Client: The target is a CoA-binding domain protein from Alphaproteobacteria.

Target sequence: MTDQTKTALEQARRIAVVGYSANPARPSHRVAQFLQAAGYDVIAVNPGLAGQIHLGKPAVAQLSDIAGGVDLVDVFRASDAVPAIVDEVLDLDPRPQTLWLQLDITSPATQKAADAGIAVVEDRCTAIEYQRLFGAQRVTP

Starting minibinder: DESLFSNYDPEAVRLAIARKAEEFERKNGRKPNFEEFYRIVERAYYELGVPGITEEEVRRLYEEYLKQ

Folding the sequences together gives this model.
């Protein structure tokens, strides 16, 4: 379990935060800021924010709007939204290396992504795992 | 960069951990083991906006919890 999370965070350079919120009280906001501060290139994905500047660049409505793709898709959407996100991920070219579902988010639909060779992490927080794994190190790619 | 961790309230975090551990004990009839306790700490931190702490620090918190 920990091996896959460490590999995913070490490999990633560009991370899409699906369900990013402009509300600073929301985990999707705080985690996105943490990942950016850790050195990742973080893109906010939220149809309601598309075109607004978040995390220093325009937010996008959907994953396919990200030119050049992403390495890790960090999902803050409810579990019942995950099947559609998996389908979206599988339609990307290039595909991400990792599909990561935040705390309390799991779905049997992620098996389709795993069968396609995408690393799947469920029910974990990217920021918490980053600090657990690299807490004395402040360097990302 | 800025201290992303400076906005949390340590007392609120400690109380949240205690509340979740009590809930675990009530539901399960036993104290959580270390892995279960780690998940309790993780959820408390996530809910209160703290990204996380090291496994070593969680072990220290667990040892203190077991003394109670």
């Amino acid at each position: 379990m920990t091996d896959q999370t460490k590999t995913a965070l070490e490999q990633a350079r560009r991370i899409a935060v699906v369900g990013y919120s402009a509300n600073p009280a929301r985990p999707s906001h705080r985690v996105a800021q943490f990942l950016q501060a850790a050195g990742y290139d973080v893109i906010a994905v939220n149809p309601g924010l598309a075109g607004q500047i978040h995390l220093g660049k325009p937010a996008v409505a959907q994953l396919s709007d990200i030119a050049g793709g992403v390495d890790l898709v960090d999902v803050f959407r409810a579990s019942d939204a995950v099947p559609a996100i998996v389908d979206e991920v599988l339609d990307l070219d290039p595909r991400p290396q990792t599909l990561w579902l935040q705390l309390d988010i799991t779905s049997p639909a992620t098996q389709k992504a795993a069968d396609a060779g995408i690393a799947v992490v469920e029910d974990r927080c990217t920021a918490i795992e980053y600090q657990r794994l690299f807490g004395a190190q402040r360097v990302t790619p | 960069d800025e201290s992303l961790f400076s906005n949390y309230d340590p007392e609120a975090v400690r109380l949240a951990i205690a509340r979740k551990a009590e809930e675990f004990e009530r539901k399960n009839g036993r104290k959580p083991n270390f892995e279960e306790f780690y998940r309790i700490v993780e959820r408390a931190y996530y809910e209160l906006g703290v990204p996380g702490i090291t496994e070593e620090e969680v072990r220290r918190l667990y040892e203190e919890y077991l003394k109670q």

Consultant: Every structure and every effect on binding here is computed, not measured.

Client: What happens if the binder takes L4K, R39K and E42N?

Consultant: That gives a predicted loss. In the starting binder, L4 in the first helix rests on target Q33 and A37. In the third helix, R39 forms a salt bridge and a backbone hydrogen bond with target D123, while E42 lies against target L103 and I128. The variant has no reliable placement, so its contacts are unknown, and no single swap can be blamed.

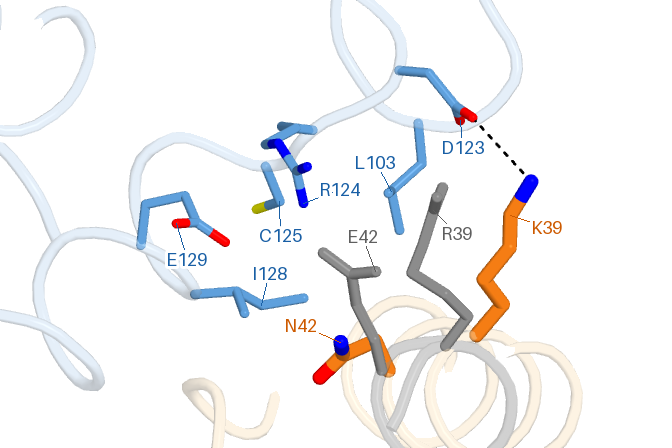
E42N and R39K near target L103, D123, R124 and I128, with old side chains gray, new ones orange and target residues blue. Dashes in these pictures mark polar contacts in a single prediction; some don't hold up in repeat predictions, and the text doesn't count them.

Client: What about Y46S with G49F?

Consultant: A loss is predicted, and the binding geometry becomes uncertain. Binder Y46, in the third helix, fits against target P27, L103, C125 and I128, a largely nonpolar patch that serine is probably too small to cover. Phenylalanine also adds bulk at loop residue G49, which only grazes target R30. Either could matter.

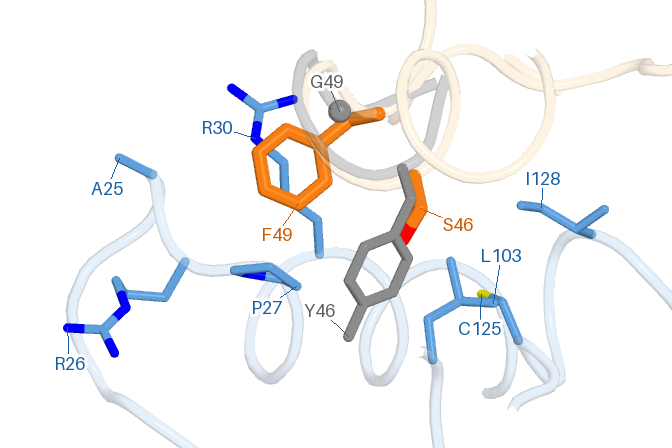
Y46S and G49F with target P27, R30, L103, C125 and I128.

Client: And Y38F together with Y46L?

Consultant: This pair also brings a predicted loss, with no trustworthy pose. Binder Y38, in the third helix, leans on target R132, and phenylalanine keeps its ring but drops the hydroxyl. Leucine keeps position 46 hydrophobic, so nonpolar character alone may not replace a broad, flat ring, though the two effects cannot be separated.

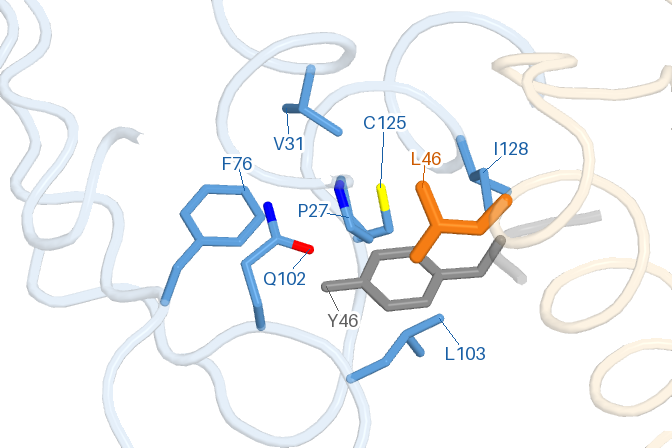
Y46L among target P27, F76, L103, C125 and I128.

Client: How do R43M, Y46A and E55I fare?

Consultant: They come out as a predicted loss. Binder R43 touches target L103 and pairs with D104, a salt bridge methionine cannot make. Alanine strips away the Y46 ring, while E55, in the fourth helix, has only been brushing target R132. The missing charge and ring are plausible causes, but the new complex is too uncertain to tell.

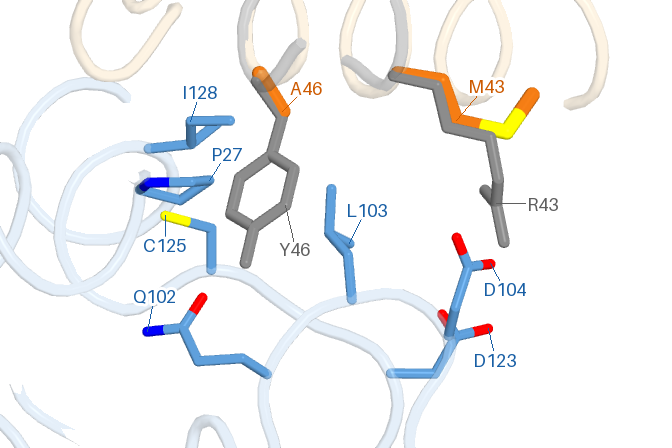
Y46A and R43M laid onto the earlier pose, near target P27, L103, D104 and I128.

Client: What does L48V do?

Consultant: The prediction is essentially unchanged. Binder L48, at the end of the third helix, makes only glancing contact with target R30. With valine, the backbone there hydrogen-bonds to R30, but to no evident benefit. The starting binder remains the current lead.

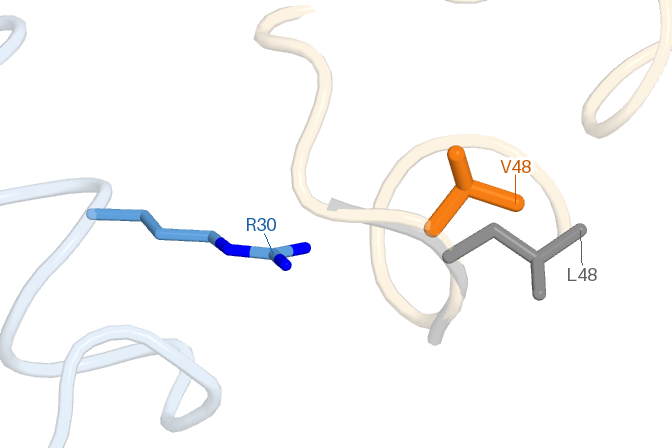
L48V beside target R30.

Client: And E42A alone?

Consultant: The result is a predicted loss, without a dependable pose. Binder E42 sits close to target E129, so removing its negative charge might seem helpful. But its side chain also covers target L103 and I128, and I infer that what glutamate contributes outweighs that repulsion.

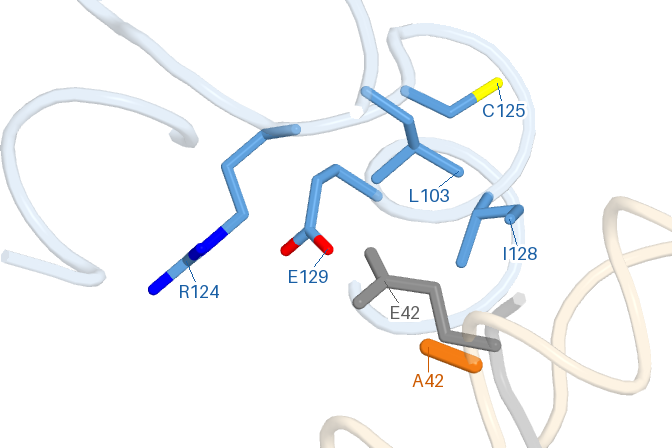
E42A with target L103, R124, I128 and E129.

Client: What comes of R39T plus G52S?

Consultant: Another predicted loss, with the binder's placement unresolved. Threonine is short and uncharged, so it cannot reproduce the salt bridge from binder R39 to target D123. Serine adds a side chain at loop residue G52, which skims target I128 and Q131, and may restrict the backbone there.

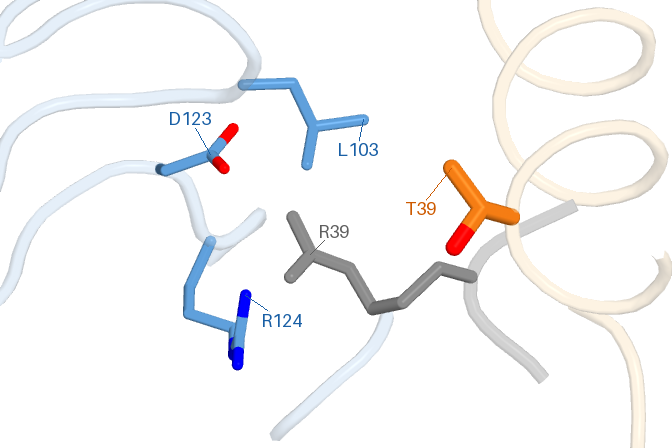
R39T near target L103, D123 and R124.

Client: How about R39V by itself?

Consultant: On its own it produces a predicted loss, and no pose is convincing. Valine removes the like-charge encounter between binder R39 and target R124, but it offers no polar group to D123. This target loop seems poorly served by a short, branched, nonpolar side chain.

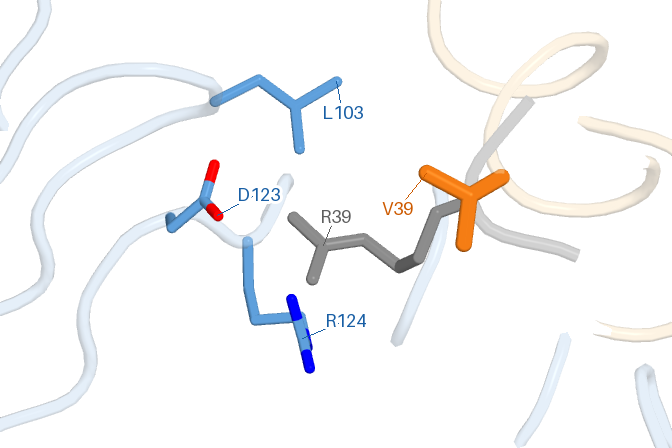
R39V near target L103, D123 and R124.

Client: What do F34Y, R39H and L61M do in the binder?

Consultant: They yield a large predicted gain, and this design becomes the current lead. H39 gives up the salt bridge to target D123 and instead rests against R124 and hydrogen-bonds to it. Binder E42 now packs and forms a salt bridge with R124 too, and binder Y38 settles against target E129. Histidine, usually neutral, may ease repulsion with R124 while keeping the polar ring that valine lacks. Binder positions 34 and 61 have no consistent target contact before or after, but could act indirectly, so the credit belongs to the trio.

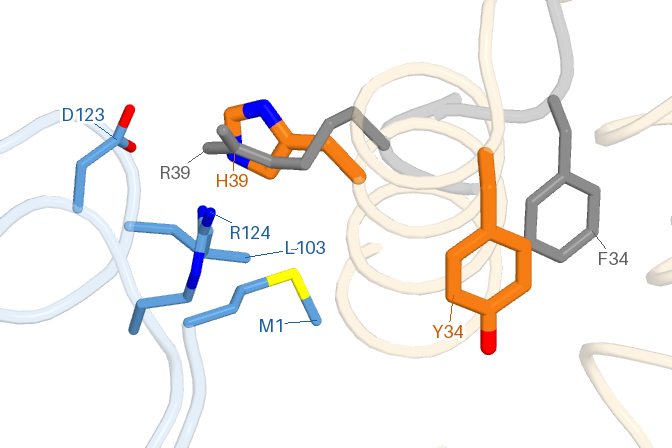
R39H and F34Y with target M1, L103, D123 and R124.

Client: What if that design takes Y45F and I53V?

Consultant: A predicted gain follows, and both swaps join the current lead. Binder Y45, in the third helix, hardly reaches target I128, whereas F45 packs against it, a good match of nonpolar surfaces. In the following loop, I53 only skims target Q131 and R132, while V53 makes a backbone-to-backbone hydrogen bond with R132. The smaller side chain may let the loop draw closer, though neither swap is tested alone.

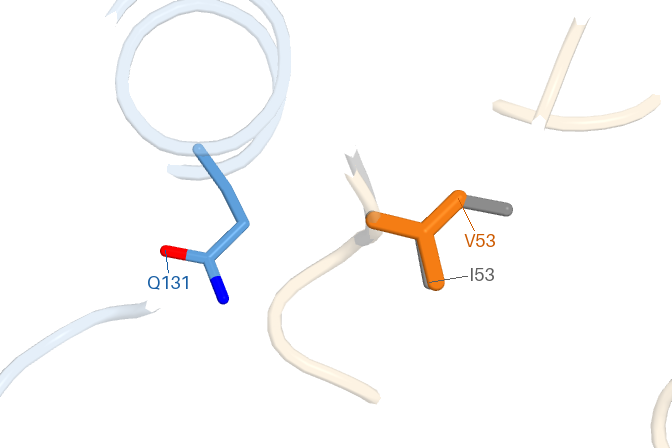
I53V beside target Q131.

Client: What about E42L and P51M?

Consultant: The predicted loss is large, and the binder shifts on the target. In the current lead, E42 forms a salt bridge with target R124 and a hydrogen bond to the C125 backbone. Leucine can make neither, and lies against target I128, Q131 and R132 instead. Loop residue 51 still touches target F34 as methionine. Binder R43 gains contact with target L103, and V53 with Q131, but Y38 loses its hold on target E129 and H39 its hydrogen bond to R124. Glutamate's polar contacts, perhaps helped by proline's rigidity, seem to keep the binder aligned.

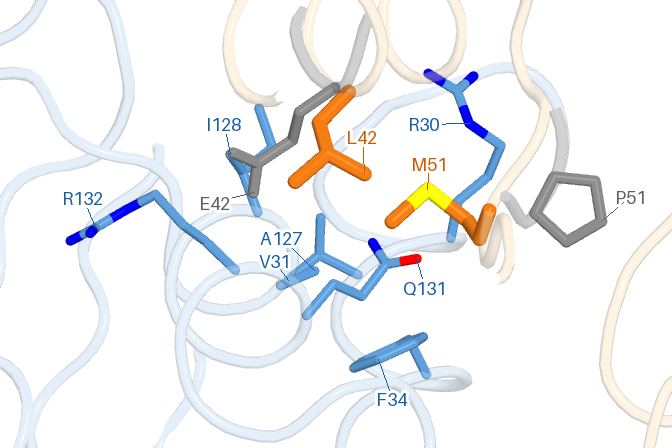
E42L and P51M, with the old binder laid onto the new pose, near target F34, I128, Q131 and R132.

Client: How does the binder do with Y34L, Y38D and F45W?

Consultant: It suffers a large predicted loss and has no credible placement. Binder Y38 lies against target M1, E129 and R132 and hydrogen-bonds to E129. Aspartate would remove that ring and put a negative charge near E129. Tryptophan may also be too bulky where F45 meets target I128, while binder Y34 has only a marginal contact with target M1 to lose.

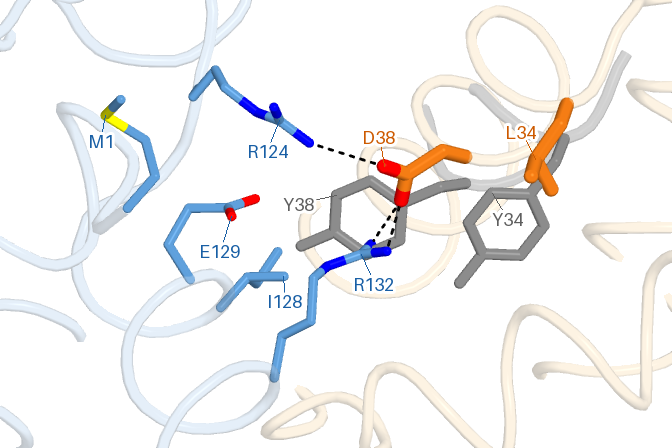
Y38D and Y34L with target M1, R124, I128, E129 and R132.

Client: What is the effect of V58L?

Consultant: It earns a predicted gain and is carried into the current lead. Binder V58, in the fourth helix, has no regular target contact, and leucine only just reaches target R132. Meanwhile binder Y38 trades packing on target E129 for R124 and I128, binder E42 no longer sits close to E129, and the hydrogen bond from H39 to R124 disappears. The longer side chain may act by adjusting how the binder's helices sit, since its own contact explains little.

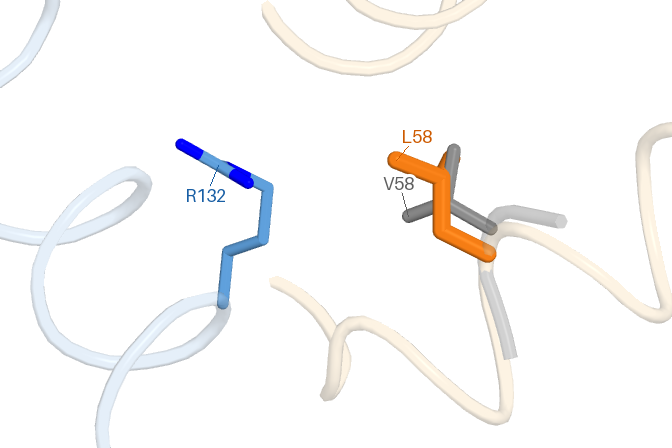
V58L beside target R132.

Client: And E42Y, G49F and E55K?

Consultant: Together they cause a large predicted loss, leaving the pose in doubt. Tyrosine removes the charge that binder E42 pairs with target R124. In the current lead, E55 has both a backbone hydrogen bond and a salt bridge with target R132, and lysine would set positive against positive. G49F again adds bulk near target R30, though its share is unknown.

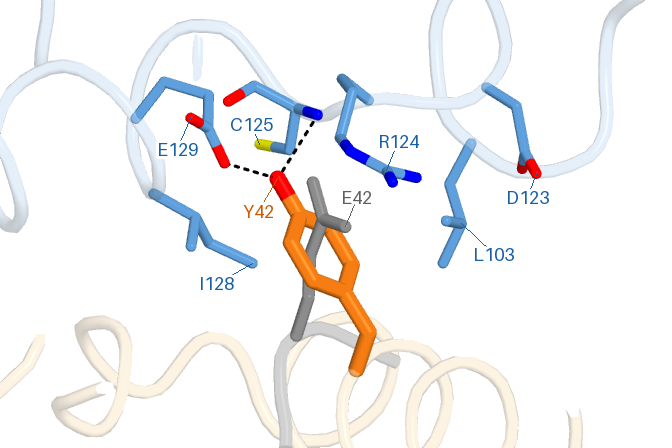
E42Y among target L103, R124, C125, I128 and E129.

Client: What happens with G49W, P51L and L58E?

Consultant: Here the prediction is a large loss, with no well-defined complex. Replacing binder G49 and P51 may distort the loop that holds P51 against target F34. Glutamate at 58 could in principle pair with target R132, but it displaces the leucine that improved the prediction. These explanations remain untested individually.

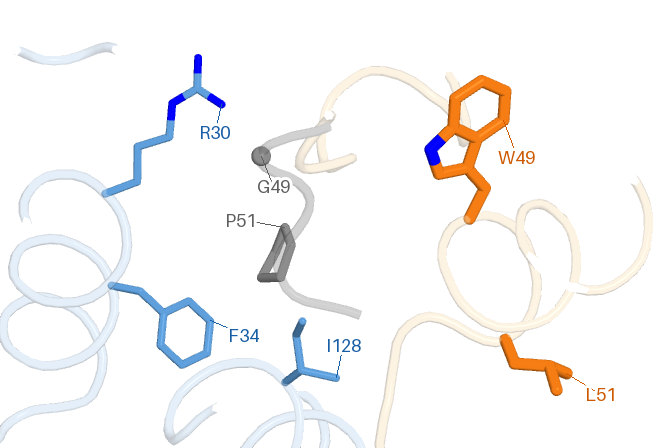
P51L and G49W laid onto the earlier pose, near target R30, F34 and I128.

Client: What about E42A, R43V and Y46I?

Consultant: Those amount to a large predicted loss. Binder A42 still touches target L103 and I128 but loses its links to R124 and C125. V43 merely brushes target L103 and D104, where arginine forms salt bridges with D104 and D123. I46 keeps the tyrosine's contacts except for target F76, and binder H39 picks up a hydrogen bond to D104. With much of the packing preserved, the lost polar contacts look like the main cost.

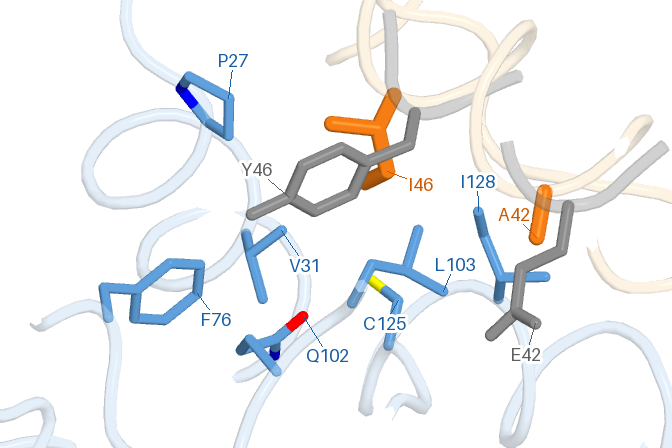
Y46I and E42A with target P27, F76, L103, C125 and I128.

Client: Which design is best overall?

Consultant: The one that adds F34Y, R39H, Y45F, I53V, V58L and L61M to the starting binder. It shows a large predicted gain over the start, and its interface is modelled with confidence.

Final sequence: DESLFSNYDPEAVRLAIARKAEEFERKNGRKPNYEEFYHIVERAFYELGVPGVTEEELRRMYEEYLKQ

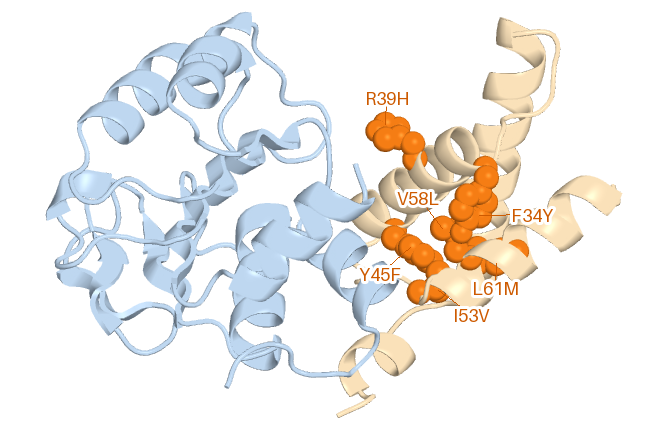
The whole final complex, with the target pale blue, the binder pale orange and side chains that differ from the start as orange spheres.

Client: So what does this target want from a binder?

Consultant: The predictions favor a helix that lays aromatic rings around target I128. Binder Y46 covers the patch formed with target P27, F76, L103 and C125, F45 meets I128 itself, and Y38 spans R124, I128 and R132 while hydrogen-bonding to E129.

Around those rings, they favor matched polar groups: binder E42 for target R124 and the C125 backbone, R43 for D104 and D123, and E55 for R132. Histidine suits position 39, where it ends up hydrogen-bonded to target D123. Beyond that helix, they favor P51 against target F34, V53 with its backbone bonded to R132, and leucine at 58.

They argue against valine at 39 and alanine at 42, each a predicted loss alone. More tentatively, since these swaps come in groups, they disfavor shrinking Y46, removing the charge at 43, putting an acid at 38 or a base at 55, and crowding the loop at G49.